The target is pyrroloquinoline quinone biosynthesis protein PqqD, from Hyphomicrobiales.

Target sequence: MGSITKDTVLAFGPAATVQPVGDGVVVLLTDSGQLFTGNATAEAVLRLVDGRRRVADIGAGLCDEFEVELDDAIGDTLGVAAELVEERILVVVG

Starting minibinder sequence: SLEGLSEEEKEKLKNKIFSRLFLSLVEEMKKLLDNLAENFEEKLEEVIEEKEKELEEEEVFSKEEKESIKRIFRNFKEIFKEMYEKKKAALQ

Modelled complex:
């Protein structure tokens, strides 16, 4: 069971630099030099992170963009967010 | 050639070319950083200029799009310069 829920608020970690690439995304962590690639879902999640939106709010944005069910979008957002927090690309604010 | 491509097909081509150039650029800059290359800034500039030259040869991009992409390349050059200085200082 991860610590991230639909009510969790996410922000960018201090070292994350994000560059959209094709339909996906590349993230460089400037403190370690680690490089990550993500798909269209990861790019959309990262685009919607602002330090105020909950996972549920981000999921609603995915729902609009990809025409998927809200519960599925929230589930996808939870999975992506958990990975991005583990990699220190994102951090939990609340 | 570009004749006969739809706007959608042109956009897909632009994305493919940008992805290839950008990922190649970042990989080369990371190699220079990981090796703490001598004359790092000079070598970094050489890599950037090579990619900008490749970009200039791509007919699918407008002049404005090429300038925007070059700004992205040079933003990452500055990021790698900063990472190099921090890494070198840490080895003092």
């Amino acid at each position: 069971m991860g610590s991230i829920t639909k009510d969790t608020v996410l922000a960018f970690g201090p070292a994350a630099t994000v560059q959209p690439v094709g339909d996906g995304v590349v993230v460089l962590l400037t403190d370690s030099g680690q490089l990550f690639t993500g798909n269209a879902t990861a790019e959309a999640v990262l685009r919607l992170v602002d330090g105020r939106r909950r996972v549920a709010d981000i999921g609603a944005g995915l729902c609009d963009e990809f025409e998927v069910e809200l519960d599925d979008a929230i589930g996808d957002t939870l999975g992506v967010a958990a990975e991005l927090v583990e990699e220190r690309i994102l951090v939990v604010v609340g | 050639s570009l004749e006969g491509l739809s706007e959608e097909e042109k956009e897909k081509l632009k994305n493919k070319i940008f992805s290839r150039l950008f990922l190649s650029l970042v990989e080369e800059m990371k190699k220079l950083l990981d090796n703490l290359a001598e004359n790092f800034e000079e070598k970094l500039e050489e890599v950037i200029e090579e990619k900008e030259k490749e970009l200039e040869e791509e007919e699918v991009f407008s002049k404005e799009e090429k300038e925007s992409i070059k700004r992205i390349f040079r933003n990452f050059k500055e990021i790698f310069k900063e990472m190099y200085e921090k890494k070198k200082a840490a080895l003092q």

All structures and binding effects described here are predicted by computation, and none has been measured.

Were the binder to take on p.Lys30Gln, the result would be a large loss of predicted binding. In the starting design, our parent, Lys30 sits on helix 1 and hydrogen bonds to the backbone of target Gly33. With glutamine there, the binder cannot be placed reliably on the target. Glutamine can also donate a hydrogen bond, so lysine's longer reach or positive charge may be what matters. The parent stays.

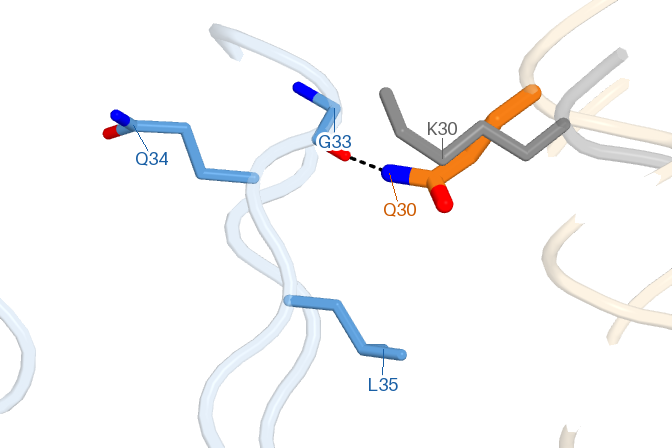
The p.Lys30Gln swap near target Gly33, Gln34 and Leu35, with the old side chain in gray, the new one in orange and target residues in blue. Each close-up shows one of several predicted models, with close polar atoms joined by dashes; the description keeps to bonds found in a majority of the models.

The swap p.Met83Phe yields a binder that is predicted to grip the target far less firmly than the parent. Met83, on binder helix 3, rests against target Leu28 and Thr30, whereas the phenylalanine design finds no dependable binding position. Both side chains are hydrophobic, but a flexible methionine may fit where a rigid ring cannot. We keep Met83.

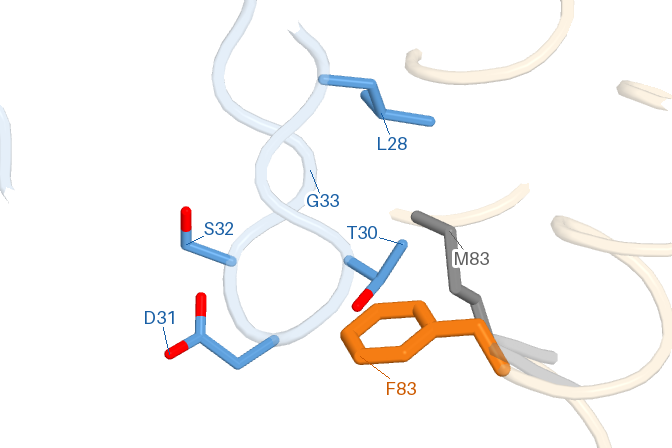
The p.Met83Phe swap with target Leu28, Thr30, Asp31, Ser32 and Gly33.

Relative to the parent, p.Phe22Lys with p.Val26Ile greatly weakens the modelled association. On binder helix 1, Phe22 covers target Gln19, Val21 and Val26, while the binder's own Val26 meets target Leu35. How the new design would dock is uncertain. Burying a charge against the target's valines is a plausible cost, although the extra bulk of isoleucine may contribute. Neither swap is kept.

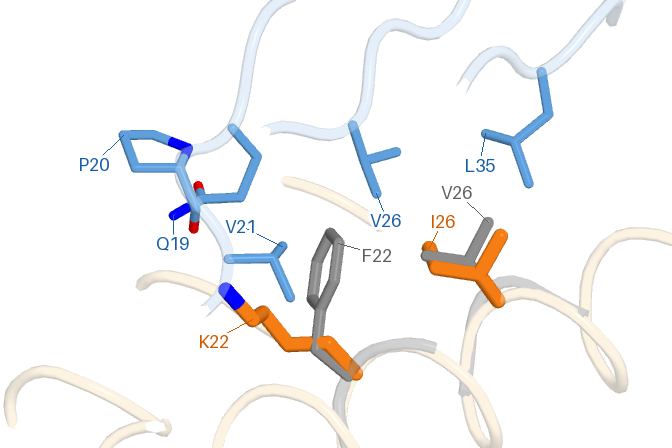
The p.Phe22Lys and p.Val26Ile swaps, overlaid on the parent's pose, near target Gln19, Val21, Val26 and Leu35.

The thing to know about p.Leu23Phe with p.Phe76Arg is that the pair sharply weakens the predicted interaction. Binder Leu23, on helix 1, only grazes target Val21 and Val26, but Phe76, on helix 3, lies across target Thr17, Gln19 and Leu28. No trustworthy complex emerges after the swaps. Arginine probably makes a poor neighbor for the target's leucine, though this design cannot separate that effect from the new ring at 23. The parent is unchanged.

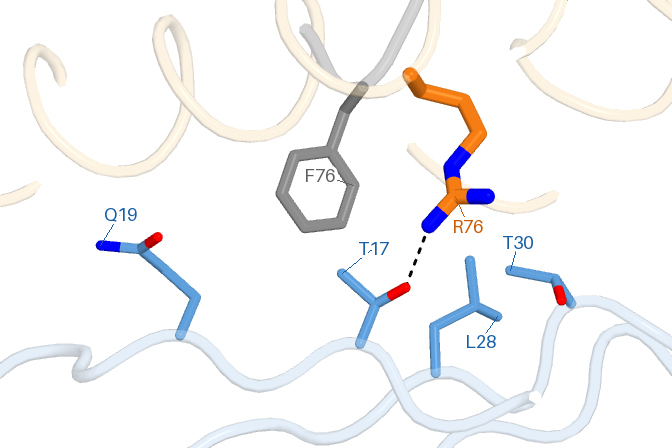
The p.Phe76Arg swap with target Thr17, Gln19, Leu28 and Thr30.

Were the binder to take on p.Glu27Leu and p.Ile48Val, the result would be an improvement in predicted binding. Glu27, on binder helix 1, has no lasting contact with the target, and its leucine replacement brushes target Leu35. Position 48, on helix 2, makes no consistent contact with either side chain. Elsewhere, binder Phe18 now settles against target Gln19, and binder Lys30 against target Leu35. An uncharged neighbor may suit Leu35 better than a carboxylate does, but neither swap can claim the gain alone. Both pass into the new parent.

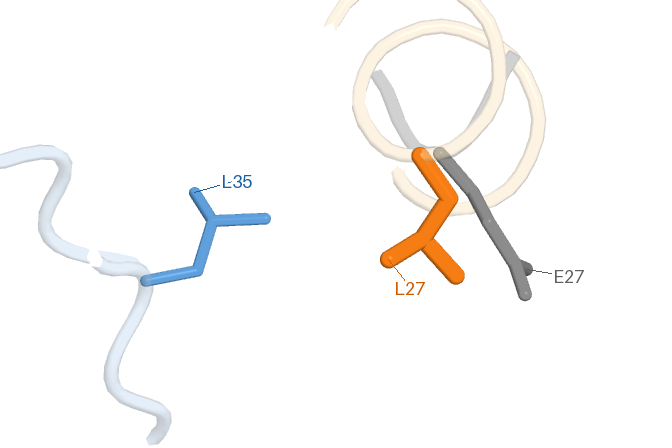
The p.Glu27Leu swap beside target Leu35.

Combining p.Phe18Leu and p.Phe76Met yields a binder expected to hold the target much less firmly than the parent. Binder Phe18, on helix 1, lies against target Gln19 and Val21, and binder Phe76 against target Thr17, Gln19 and Leu28. Without these rings, the model cannot settle on a bound arrangement. Both replacements are hydrophobic, which suggests that shape or size matters at one position or both. The pair is dropped.

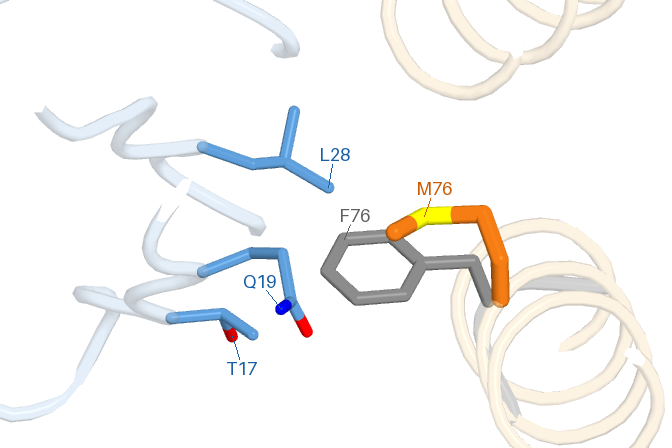
The p.Phe76Met swap, overlaid on the parent's pose, with target Thr17, Gln19 and Leu28.

Relative to the parent, p.Leu27Thr leaves the computed association about the same. The light touch of binder Leu27 on target Leu35 disappears, and threonine forms nothing lasting in its place. That contact therefore seems dispensable, and the earlier gain may owe more to removing glutamate, or to binder Val48, than to leucine itself. The parent retains Leu27.

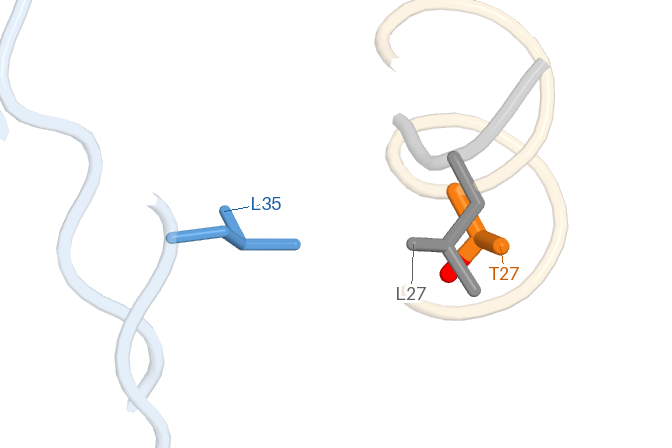
The p.Leu27Thr swap beside target Leu35.

The thing to know about p.Phe22Tyr with p.Leu23Phe is that together they greatly weaken the modelled interaction. In the parent, Phe22 sits on target Gln19, Val21 and Val26, and Leu23 just reaches target Val26. The new design has no well-defined placement from which to read contacts. Enlarging adjacent side chains may crowd this surface, or tyrosine's hydroxyl may be unwelcome there. Both swaps are discarded.

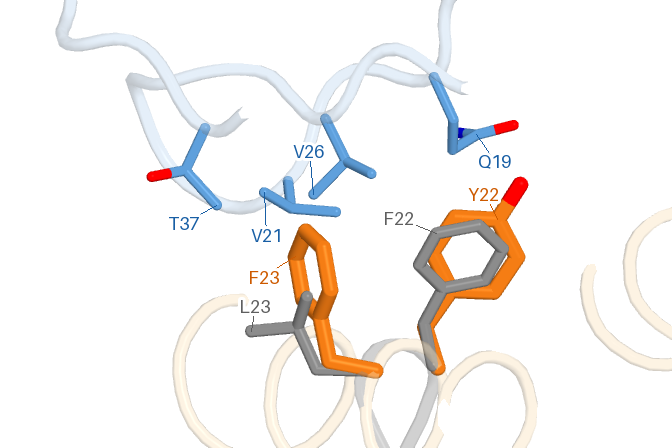
The p.Phe22Tyr and p.Leu23Phe swaps, overlaid on the parent's pose, with target Gln19, Val21, Val26 and Thr37.

Were the binder to adopt p.Lys30Ser, predicted binding would fall steeply. The parent's Lys30 both hydrogen bonds to the backbone of target Gly33 and leans on target Leu35. Serine makes only glancing contact with these residues, and the hydrogen bond is gone. It is probably too short to span the gap, and it also lacks the charge. Lys30 stays.

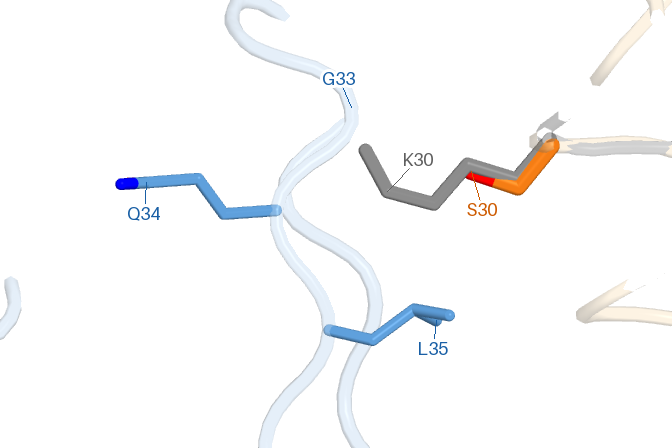
The p.Lys30Ser swap with target Gly33, Gln34 and Leu35.

Pairing p.Phe18Leu with p.Lys30Leu yields a binder whose predicted grip is far weaker than the parent's. Binder Leu18 merely skims target Val21 and Gly22, where phenylalanine rests on Gln19 and Val21. Binder Leu30 sits against target Gly33, but gives up the hydrogen bond and the contact with target Leu35. Leucine's side chain has no donor, so losing lysine's amino group is a likely cost, though either swap could be responsible. We keep the parent.

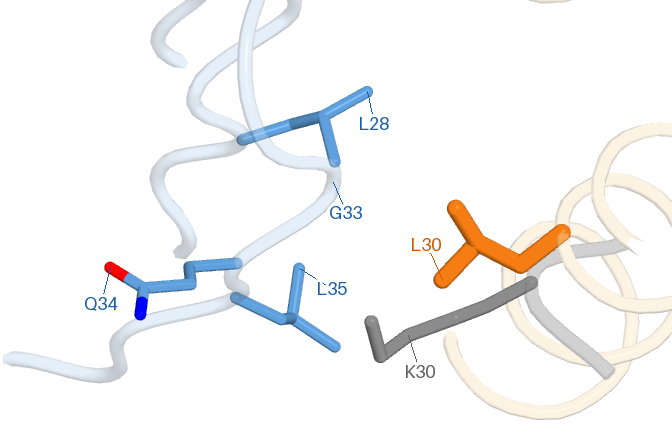
The p.Lys30Leu swap with target Leu28, Gly33, Gln34 and Leu35.

Relative to the parent, p.Phe18Val makes little difference to the predicted association. Valine keeps the contact with target Val21 and lets go of target Gln19. Meanwhile, binder Leu27 takes over from binder Lys30 in packing against target Leu35. Position 18 apparently does not need an aromatic ring. With no clear gain, the swap is not carried forward.

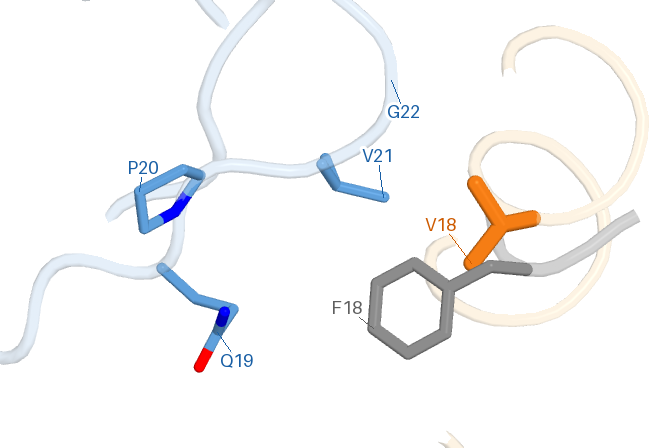
The p.Phe18Val swap with target Gln19, Pro20, Val21 and Gly22.

The thing to know about p.Lys30Gln with p.Ile79Leu is that the combination severely weakens the computed interaction. Binder Gln30 preserves the hydrogen bond to target Gly33 but loses target Leu35. On helix 3, Ile79 only grazes target Thr17, Leu28 and Thr30, while Leu79 sits closely against Thr17 and Leu28. Binder Leu23 also gains contact with target Val21. These contacts do not explain so large a loss. However, every design lacking Lys30 fares badly, suggesting that its long, charged side chain offers more than a hydrogen bond. Neither swap is retained.

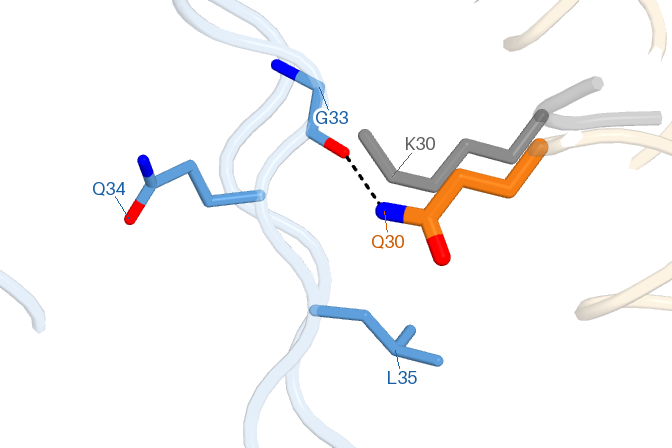
The p.Lys30Gln swap with target Gly33, Gln34 and Leu35.

Were the binder to take on p.Leu33Tyr, the result would be better predicted binding. Leu33, on binder helix 1, makes no persistent contact with the target. Tyrosine extends just far enough to brush target Ser32 and Gly33. Its longer, polar-tipped side chain may suit this spot where a loop joins a strand, although such light contact is only a partial explanation. As the sole change, the swap earns the credit, and this design becomes the parent.

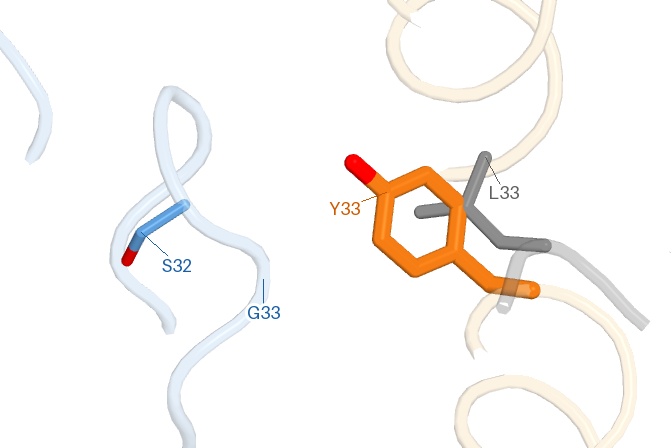
The p.Leu33Tyr swap beside target Ser32 and Gly33.

The swap p.Phe22Tyr yields a binder that, in the model, grips far less firmly than the parent. Tyrosine covers the same target residues as phenylalanine: Gln19, Val21 and Val26. Around it, binder Leu23 gains target Val21, but binder Asn15, Phe18 and Ile72 lose their packing against target Gly22, Val21 and Gln19, respectively. One added hydroxyl is enough for the loss, perhaps because accommodating it on this largely nonpolar patch shifts the binder. Phe22 stays.

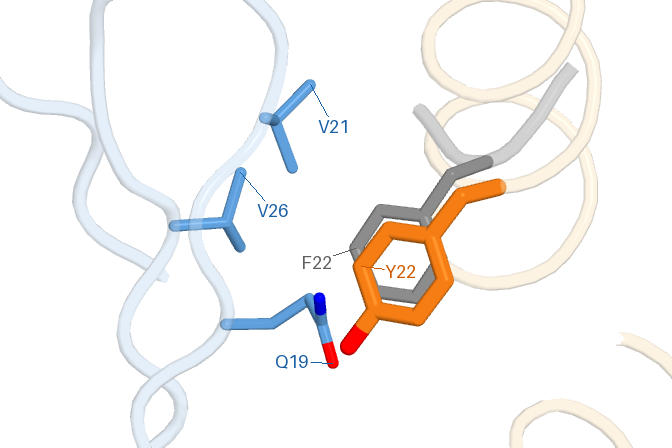
The p.Phe22Tyr swap with target Gln19, Val21 and Val26.

Relative to the parent, p.Leu23Pro with p.Ile79Ser weakens the predicted association. Binder position 23 trades contact with target Val26 for Val21. Ser79 keeps a faint touch on target Leu28 and Thr30 but no longer reaches Thr17, and binder Met83 gains target Gly33. At target Gly22, both the packing of binder Asn15 and the hydrogen bond from binder Ser19 disappear. Proline may distort that stretch of helix 1, though serine's share in the loss is unknown. The parent stands.

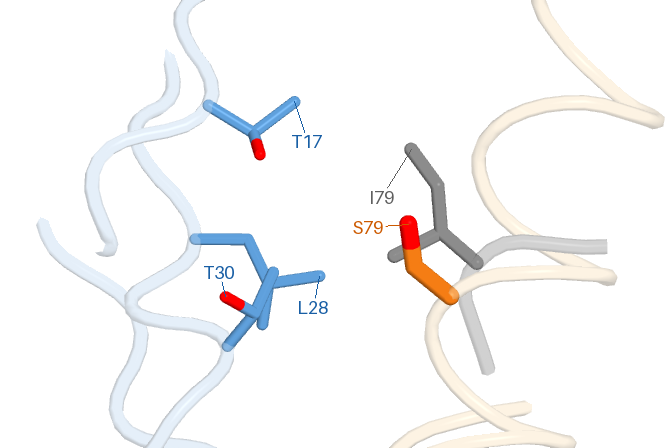
The p.Ile79Ser swap with target Thr17, Leu28 and Thr30.

The thing to know about p.Ile79Tyr with p.Met83Tyr is that they are predicted to weaken the interaction greatly. The parent's Ile79 lightly touches target Thr17, Leu28 and Thr30, and its Met83 nestles against the latter two. With tyrosines a helical turn apart, no reliable complex is found. Crowding is a reasonable guess, consistent with the result for phenylalanine at 83. Both swaps are set aside.

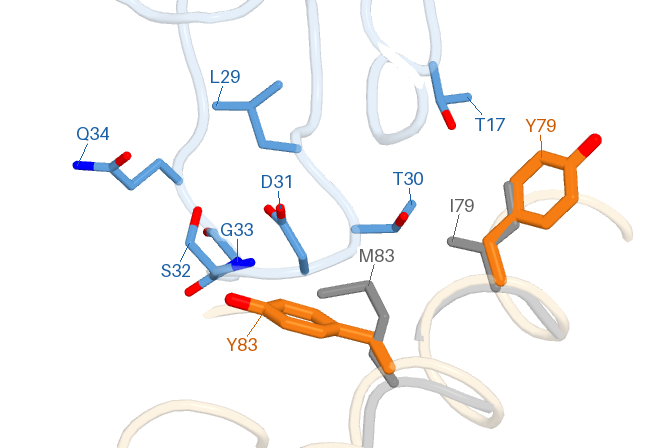
The p.Ile79Tyr and p.Met83Tyr swaps, overlaid on the parent's pose, with target Thr17 and Leu29 through Gln34.

Were the binder to take on p.Phe18Asn and p.Val47Ile, the result would be an improvement in predicted binding. The parent's Phe18 rests on target Val21, which asparagine only skims. Position 47, on binder helix 2, has no sustained target contact before or after. Farther along the interface, binder Tyr33 now lies snugly against target Gly33. A smaller residue at 18 or altered packing within the binder might adjust its seating, but the two effects cannot be separated. Both swaps are kept.

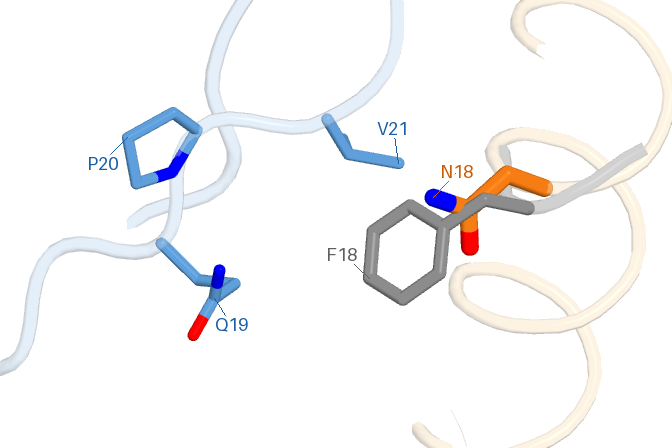
The p.Phe18Asn swap with target Gln19, Pro20 and Val21.

This design is the best overall, with predicted binding far better than that of the starting binder and a confidently modelled interface. It carries p.Phe18Asn, p.Glu27Leu, p.Leu33Tyr, p.Val47Ile and p.Ile48Val.

Final sequence: SLEGLSEEEKEKLKNKINSRLFLSLVLEMKKLYDNLAENFEEKLEEIVEEKEKELEEEEVFSKEEKESIKRIFRNFKEIFKEMYEKKKAALQ

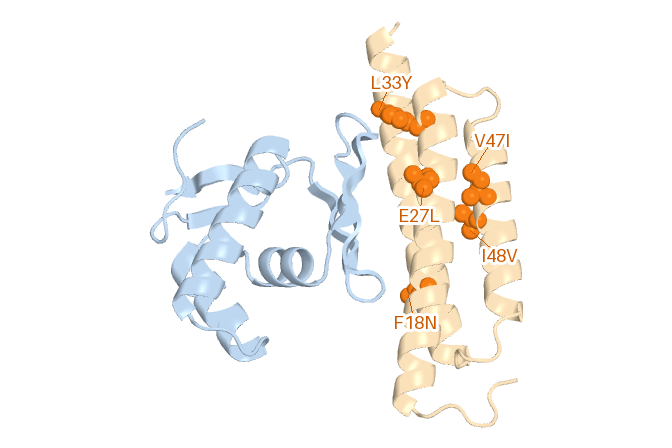
The whole final complex, with the target in pale blue, the binder in pale orange and side chains that differ from the start as orange spheres.

The predictions favor a binder that lays nonpolar side chains from helices 1 and 3 across the target's strands. On helix 1, Phe22 covers target Gln19, Val21 and Val26, while binder Val26 and Leu27 meet target Leu35. On helix 3, Ile72 meets target Gln19, and Phe76, Phe80 and Met83 gather around target Leu28. Polar contacts flank this patch: binder Ser19 hydrogen bonds to the backbone of target Gly22, with binder Asn15 alongside, and binder Lys30 bonds to the backbone of target Gly33.

Single swaps give the clearest preferences for the binder: a ring without a hydroxyl at 22, a long, positively charged lysine at 30, tyrosine over leucine at 33, and flexible methionine over phenylalanine at 83. Phenylalanine also appears favored at 76, although that evidence comes only from paired swaps. Positions 18 and 27 are more forgiving, accepting valine or asparagine at the former and leucine or threonine at the latter.

The predictions argue against replacing Lys30 or putting a ring at 83 and, less directly, against positive charge at 22 or 76 and proline at 23. They favor preserving the central contacts and seeking gains around the rim of the interface.